Scientist: What surface does this nanobody cover on its target, a UBX domain-containing protein from Haemonchus placei?

Target sequence: MCISRRGGLIFFICFFKEARKAKASGLPPPEASAPTQASSSPAPKTEYKEAMIQVRLPSGQAVRQSFGASEPLSAVRLWLEINHSDGTPFSLLMPFPRKLMTDEDYDKPLKELGLVPSANFVMTR

Starting nanobody: QVQLQESGGGLVQAGGSLRLTCALSERNDNILRLGWFRQPPGKEREFVASLLIINGEEHYTDSVKGRFTISRDNAENTLYLQMNSLKTEDTAVYYCAARVLIYRGGYYLEWYWGQGTQVTVSS

Structure prediction before any mutation:
Amino acid sequence: MCISRRGGLIFFICFFKEARKAKASGLPPPEASAPTQASSSPAPKTEYKEAMIQVRLPSGQAVRQSFGASEPLSAVRLWLEINHSDGTPFSLLMPFPRKLMTDEDYDKPLKELGLVPSANFVMTR
Amino acid sequence: QVQLQESGGGLVQAGGSLRLTCALSERNDNILRLGWFRQPPGKEREFVASLLIINGEEHYTDSVKGRFTISRDNAENTLYLQMNSLKTEDTAVYYCAARVLIYRGGYYLEWYWGQGTQVTVSS
């Protein structure tokens, strides 16, 4: 539980961390809710509410966290900087299609960036 | 905007010690991380040490582990780097840095840098 004190970033980060813990890392996207037909081809289109984000760290380790589809990419970055970074500056690379994420991308919801229901990044230095 | 000013650099013999000081211009509740970087002659700026503000986690680059200690004095709004057992390869301009969360229609993380202080380690 976060110990409440006056406002500011420390208070916000504490709640941000608790929200990630409560969500439990590794949650898969929701299953499709569209009616099942006798044939499964093509798959029905679904409205995913969450994205599973995997990031490969410089160590080679992969880490995963689920985010809401409407959360901005900056939430992913904040999660990494709190939990999986030593403070060395880094960028996020989407390897396929290859894209180095820019400041403009960090404002956009994960769904707008095409990162729902899942996406992979490489943390680059 | 947070302004950072380093001091405490100088010339020191190998095996010696120095303590770098970084004064922050104001108390800033939006700092995620404070850190030290260095730029050796003719090389790119590289990470040395950091302190995650929320929980006090310390991180060090491998070449300085056990020799350097990062610390903070919250009352004086000051960050320190204690450098012991200095080696000639520690010669660099040392920079204090802050990773700050900015609210601008969303959450952004930006680096703020000091101007640097020279550390020269002679054999």
């Amino acid at each position: 539980m976060c110990i409440s004190r006056r406002g500011g970033l420390i208070f916000f980060i504490c709640f941000f961390k608790e929200a990630r813990k409560a969500k439990a890392s590794g949650l898969p996207p929701p299953e499709a809710s569209a009616p099942t037909q006798a044939s499964s081809s093509p798959a029905p289109k679904t409205e995913y509410k969450e994205a599973m984000i995997q990031v490969r760290l410089p160590s080679g380790q992969a880490v995963r966290q689920s985010f809401g589809a409407s959360e901005p990419l900056s939430a992913v970055r904040l999660w990494l900087e709190i939990n999986h970074s030593d403070g060395t500056p880094f960028s996020l690379l989407m390897p396929f299609p290859r894209k180095l994420m820019t400041d403009e991308d960090y404002d956009k919801p994960l769904k707008e960036l095409g990162l729902v229901p899942s996406a992979n990044f490489v943390m680059t230095r | 905007q947070v302004q950072l000013q380093e001091s405490g650099g100088g010339l020191v013999q190998a095996g010696g010690s120095l303590r770098l000081t970084c004064a922050l211009s104001e108390r800033n509740d939006n700092i995620l991380r404070l850190g030290w970087f260095r730029q050796p002659p003719g090389k790119e700026r590289e990470f040395v040490a950091s302190l995650l503000i929320i929980n006090g986690e310390e991180h060090y680059t491998d070449s300085v582990k056990g020799r350097f200690t990062i610390s903070r004095d919250n009352a004086e709004n000051t960050l320190y780097l204690q450098m012991n057992s200095l080696k000639t390869e520690d010669t660099a301009v040392y920079y204090c840095a802050a990773r700050v969360l900015i609210y601008r229609g969303g959450y952004y993380l930006e680096w703020y840098w000091g101007q640097g202080t020279q550390v020269t380690v002679s054999s």

Colleague: It covers a greasy helix bearing L9, F12 and I13, a helical face from S74 to I82, the S85 to P89 loop, and D107. The structures and binding effects are all computed, not measured. Numbering is sequential along each chain, with no antibody scheme.

Scientist: With the starting nanobody as the baseline, what does L32I/E57R/L109F do?

Colleague: It is expected to reduce affinity. In CDR1, residue 32 trades target I82 for E81. In CDR3, F109 keeps leucine's contacts with target L78 and E81 and adds S74 and R77. CDR2 residue 57 has no lasting partner either way. The pose shifts, and no single replacement can be blamed.

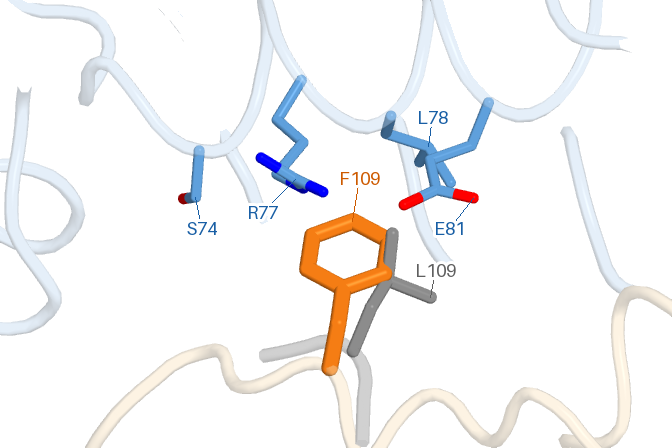
L109F near target S74, R77, L78 and E81, with the old binder laid onto the new pose, the old side chain gray, the new orange and target residues blue. Each close-up shows one of several predicted models, with close polar atoms joined by dashes; the description keeps to bonds found in a majority of the models.

Scientist: And R99N/L101V/W111D, all in CDR3?

Colleague: Predicted affinity falls sharply, and the mutant cannot be placed reliably. In the baseline, R99 forms a salt bridge with target E81, L101 lies against L9 and F12, and W111 rests on P89. Losing a charge pair and hydrophobic bulk together may be too much.

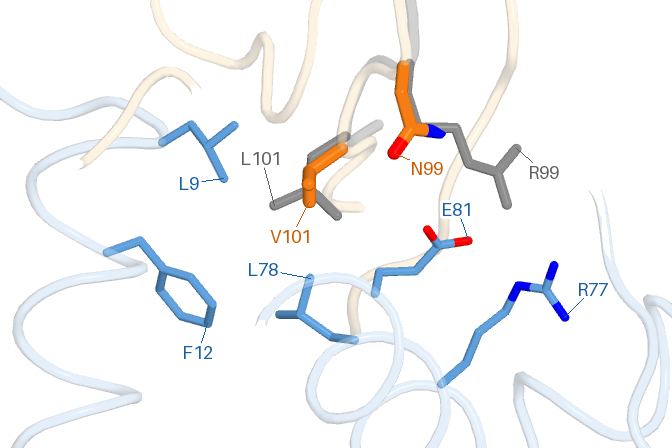
L101V and R99N with target L9, F12, R77, L78 and E81.

Scientist: What about I53L/E58T/L101V?

Colleague: Expected affinity is about unchanged, so the baseline stays. CDR2 residues 53 and 58 have no steady partners before or after. The shorter V101 keeps target L9 but loses F12, while binder Y107 gains L78. Valine seems tolerable here, which casts suspicion on the previous mutant's other replacements.

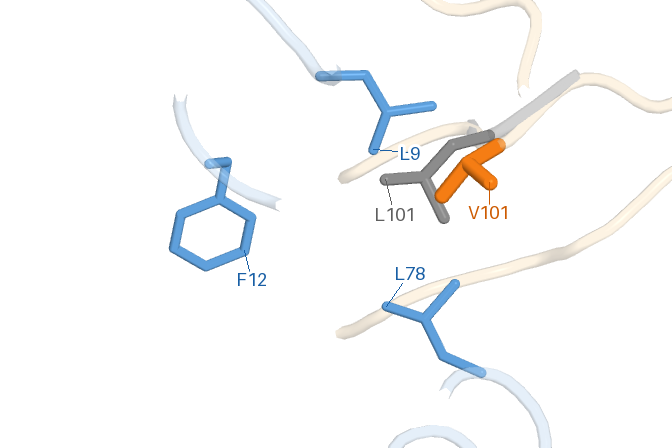
L101V with target L9, F12 and L78.

Scientist: How does R33Y/Y103K/Y107N fare?

Colleague: A large loss of affinity is predicted, with no dependable pose. CDR1's R33 normally hydrogen-bonds to the backbone of target E81 and S85, which tyrosine may be unable to reproduce. In CDR3, the replacements also remove the Y107 ring from target F12 and the Y103 ring that grazes L9.

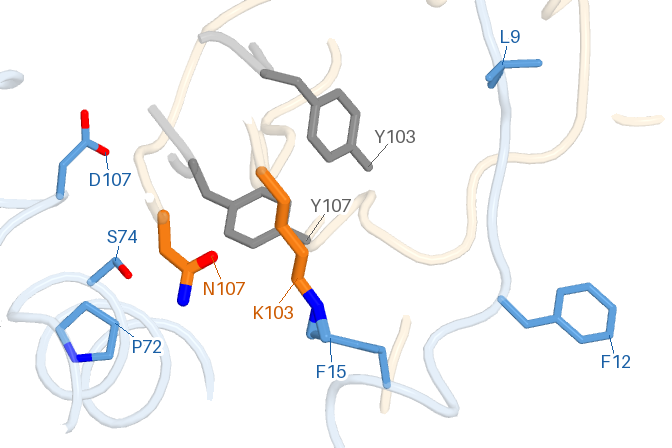
Y107N and Y103K with target L9, F12, F15, P72, S74 and D107.

Scientist: What happens with S50E alone?

Colleague: This is expected to reduce affinity greatly, and the placement becomes uncertain. S50, in CDR2, hydrogen-bonds to the backbone of target D86. Glutamate is longer and brings negative charge toward that aspartate, so crowding and repulsion are both plausible.

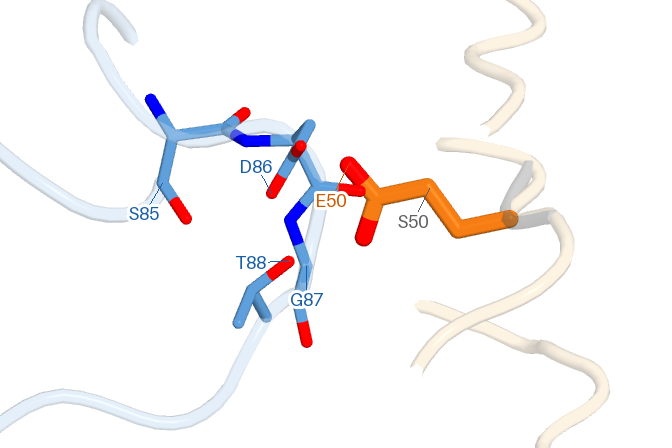
S50E laid onto the earlier pose, with target S85, D86, G87 and T88.

Scientist: And S50L/Y103F/W111L?

Colleague: Modelled affinity drops steeply, again without a trustworthy pose. Leucine cannot make serine's hydrogen bond to target D86, residue 111 loses its ring beside P89, and residue 103 loses its hydroxyl. Together with S50E, this suggests position 50 needs to be small and polar, though the leucine is not isolated.

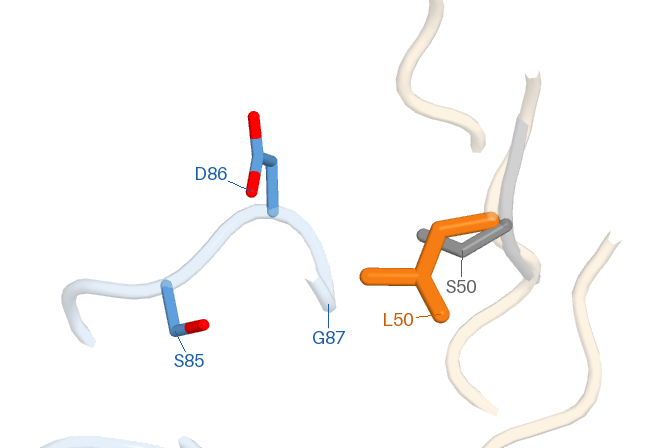
S50L laid onto the earlier pose, with target S85, D86 and G87.

Scientist: What comes of D29G/L101H/W111F?

Colleague: The mutant is expected to lose a great deal of affinity. The more polar H101 gives up target L9 and F12 and only brushes G8, a plausible cause. F111 still meets P89, and CDR1 residue 29 still skims L9. Elsewhere, binder F47 loses target G87 and binder L109 loses L78.

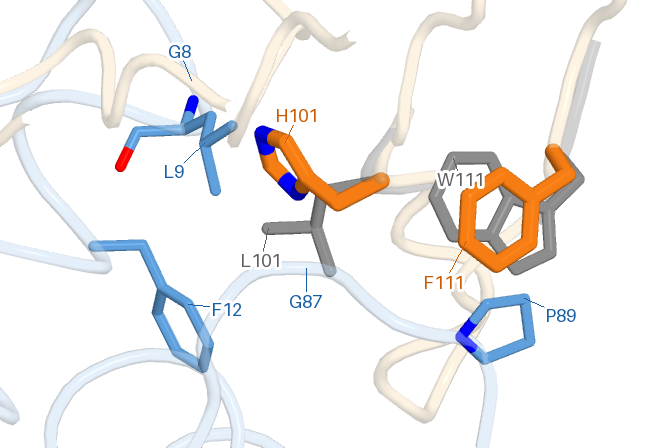
L101H and W111F with target G8, L9, F12, G87 and P89.

Scientist: How about L52I/L101F/Y103W?

Colleague: Affinity is predicted to be much lower, and no convincing pose emerges. In the baseline, CDR2's L52 only grazes target I82, while L101 and Y103 both face L9. Larger rings at those CDR3 positions may crowd the helix, but that is an inference.

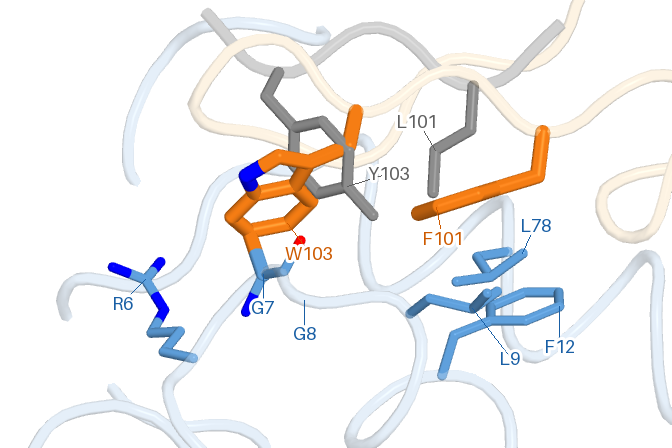
L101F and Y103W with target R6, G7, G8, L9, F12 and L78.

Scientist: And I54V/Y107N/Y108F?

Colleague: Predicted affinity holds about level, and the baseline is kept. V54 in CDR2 still meets target I13. N107 retains only faint contact with F12 and S74, and F108, lacking the hydroxyl, loses its hydrogen bond and packing with target D107. Those interactions appear dispensable here, pointing to R33Y or Y103K in the earlier mutant containing Y107N.

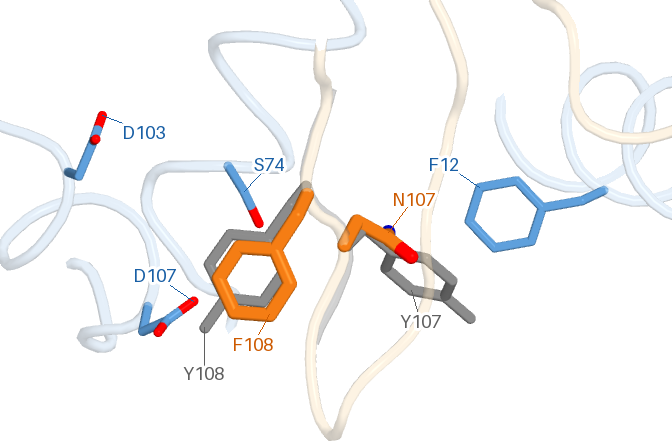
Y107N and Y108F with target F12, S74, D103 and D107.

Scientist: What does W111Y do by itself?

Colleague: It is expected to enhance affinity, and becomes the baseline. Tyrosine keeps a ring against target P89 and adds a hydrogen bond to the G87 backbone, while binder Y107 gains L78. A hydroxyl-tipped ring seems well suited to a loop offering both a proline and exposed backbone.

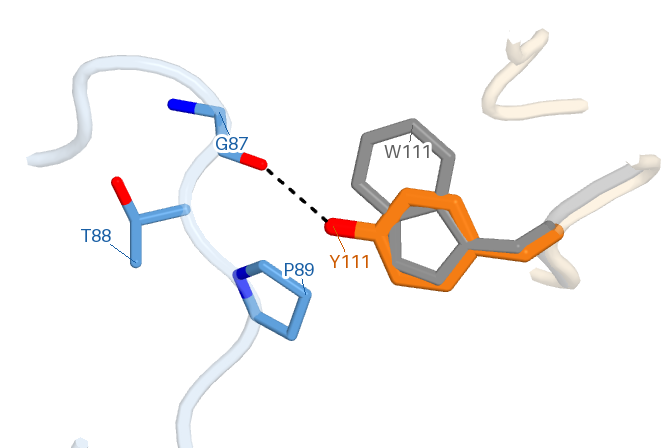
W111Y with target G87, T88 and P89.

Scientist: On that baseline, what about L32I/G106A/L109F?

Colleague: Expected affinity rises, so all three are carried forward. I32 exchanges several glancing contacts for packing against target I13. In CDR3, the new methyl of A106 reaches P72, and F109 adds R77 to L78 and E81. Binder L101 also gains I13 and L78, and Y107 gains F16. L32I and L109F were in the first mutant too, so their effect may depend on the accompanying residues.

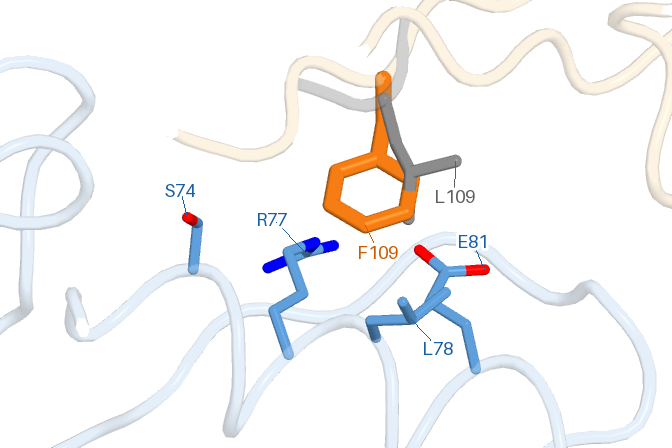
L109F with target S74, R77, L78 and E81.

Scientist: And I32L/A106G/Y111D?

Colleague: Little change in affinity is expected, and the baseline stands. L32 and G106 loosen their hold on target I13 and P72, and D111 lets go of G87 and P89. New polar links may compensate: binder N30 with the L9 backbone, R33 with E81, and the Y107 backbone with R77. Binder R99 also moves away from the like-charged R77, though Y108 loses packing with D107. A ring at 111 is apparently not indispensable.

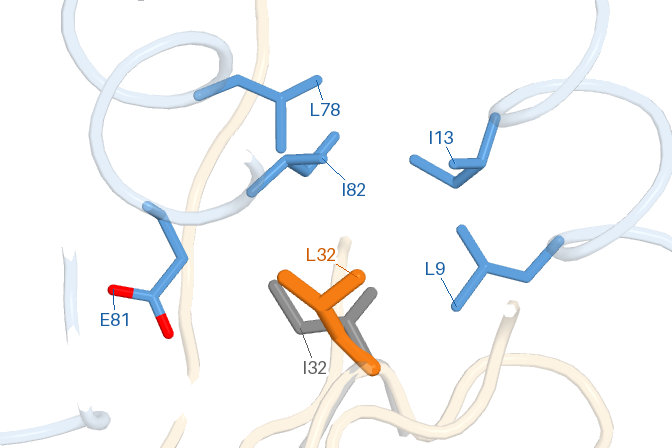
I32L with target L9, I13, L78, E81 and I82.

Scientist: What is the result of I32L/I53L/E57K?

Colleague: The prediction is for similar affinity, so none is kept. L32 swaps target I13 for light contact with L9, L78, E81 and I82. Residue 53 loses a faint touch on I10, and 57 stays unengaged. Leucine and isoleucine seem roughly interchangeable at 32.

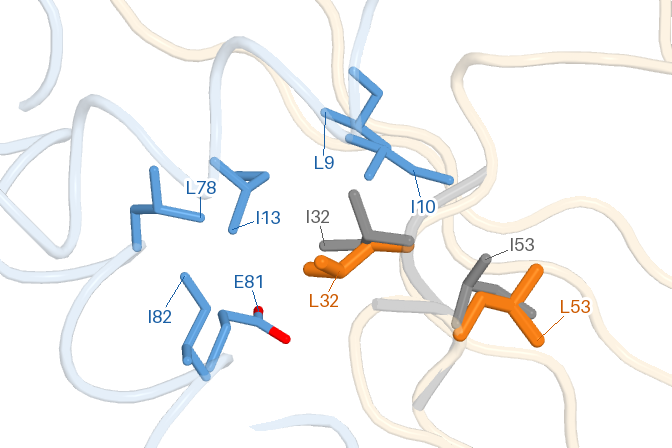
I32L and I53L with target L9, I10, I13, L78, E81 and I82.

Scientist: How does R33I/R99M/Y107N compare?

Colleague: It is expected to reduce affinity drastically, leaving no reliable pose. Hydrophobic side chains cannot supply R33's hydrogen bonds to target E81 and S85 or R99's salt bridge to E81. Y107's ring, now against F12, F16, S74, A75 and L78, also goes. Y107N was tolerated on the earlier baseline, so the arginines are the likelier cause.

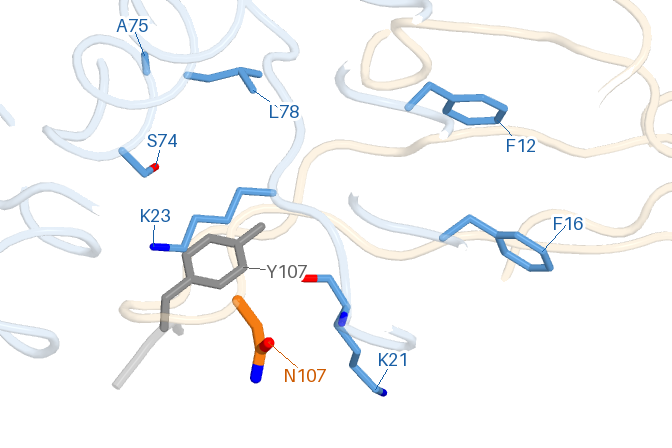
Y107N with target F12, F16, K21, K23, S74, A75 and L78.

Scientist: And I53V/L101V/I102V?

Colleague: These are expected to enhance affinity, and they join the baseline. V53 still skims target I10. V101 keeps L9 and L78 but loses I13, and its CDR3 neighbor V102 newly brushes L9. Such small contact changes do not explain the gain.

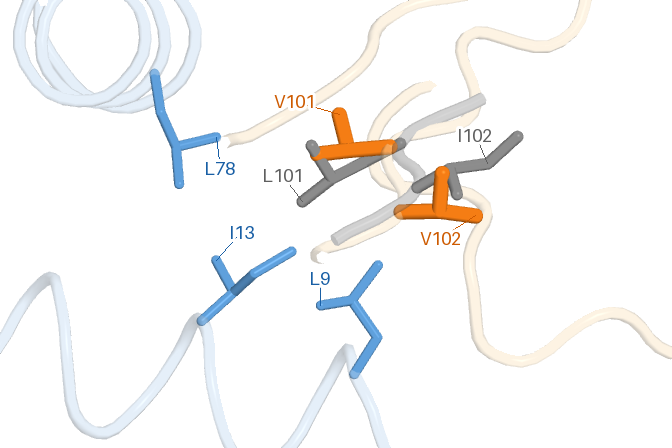
L101V and I102V with target L9, I13 and L78.

Scientist: Which design is best overall?

Colleague: That last mutant, L32I/I53V/L101V/I102V/G106A/L109F/W111Y relative to the start. Its predicted affinity is far higher than the original's, and its interface is modelled with confidence.

Final nanobody: QVQLQESGGGLVQAGGSLRLTCALSERNDNIIRLGWFRQPPGKEREFVASLLVINGEEHYTDSVKGRFTISRDNAENTLYLQMNSLKTEDTAVYYCAARVVVYRGAYYFEYYWGQGTQVTVSS

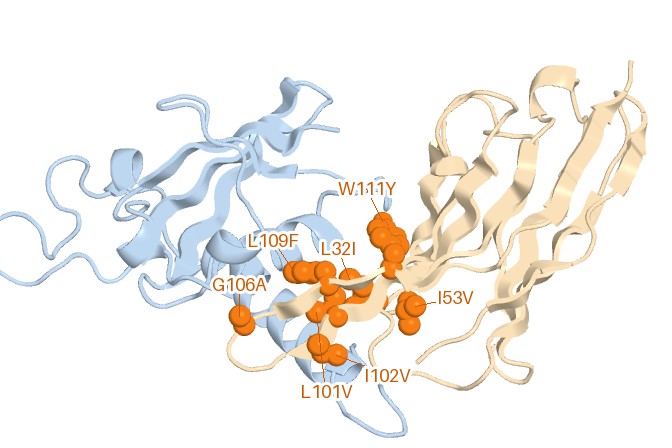
The final complex, with the target pale blue, the binder pale orange and side chains that differ from the start as orange spheres.

Scientist: So what does this target want from a binder?

Colleague: At the target's S85 to P89 loop, the predictions favor backbone hydrogen bonds from a small S50 and from Y111, which also covers P89. These are the positions with evidence from single replacements. Framework F37 and F47 and CDR2's H59 line the same loop, but are untested.

Around target E81, they favor keeping R33 and R99, although neither is changed alone. The helices suit hydrophobic partners: a compact aliphatic residue at 101 against L9 and L78, with A106 at P72 and F109 across S74 to E81 belonging to a favorable combination. Positions 32, 53, 54 and 108 appear to accept conservative replacements.

The predictions argue against glutamate at 50 and, less directly, against leucine there, histidine or phenylalanine at 101, and removing either arginine. Y103 also merits caution, since every mutant altering it fares much worse, though always with other replacements.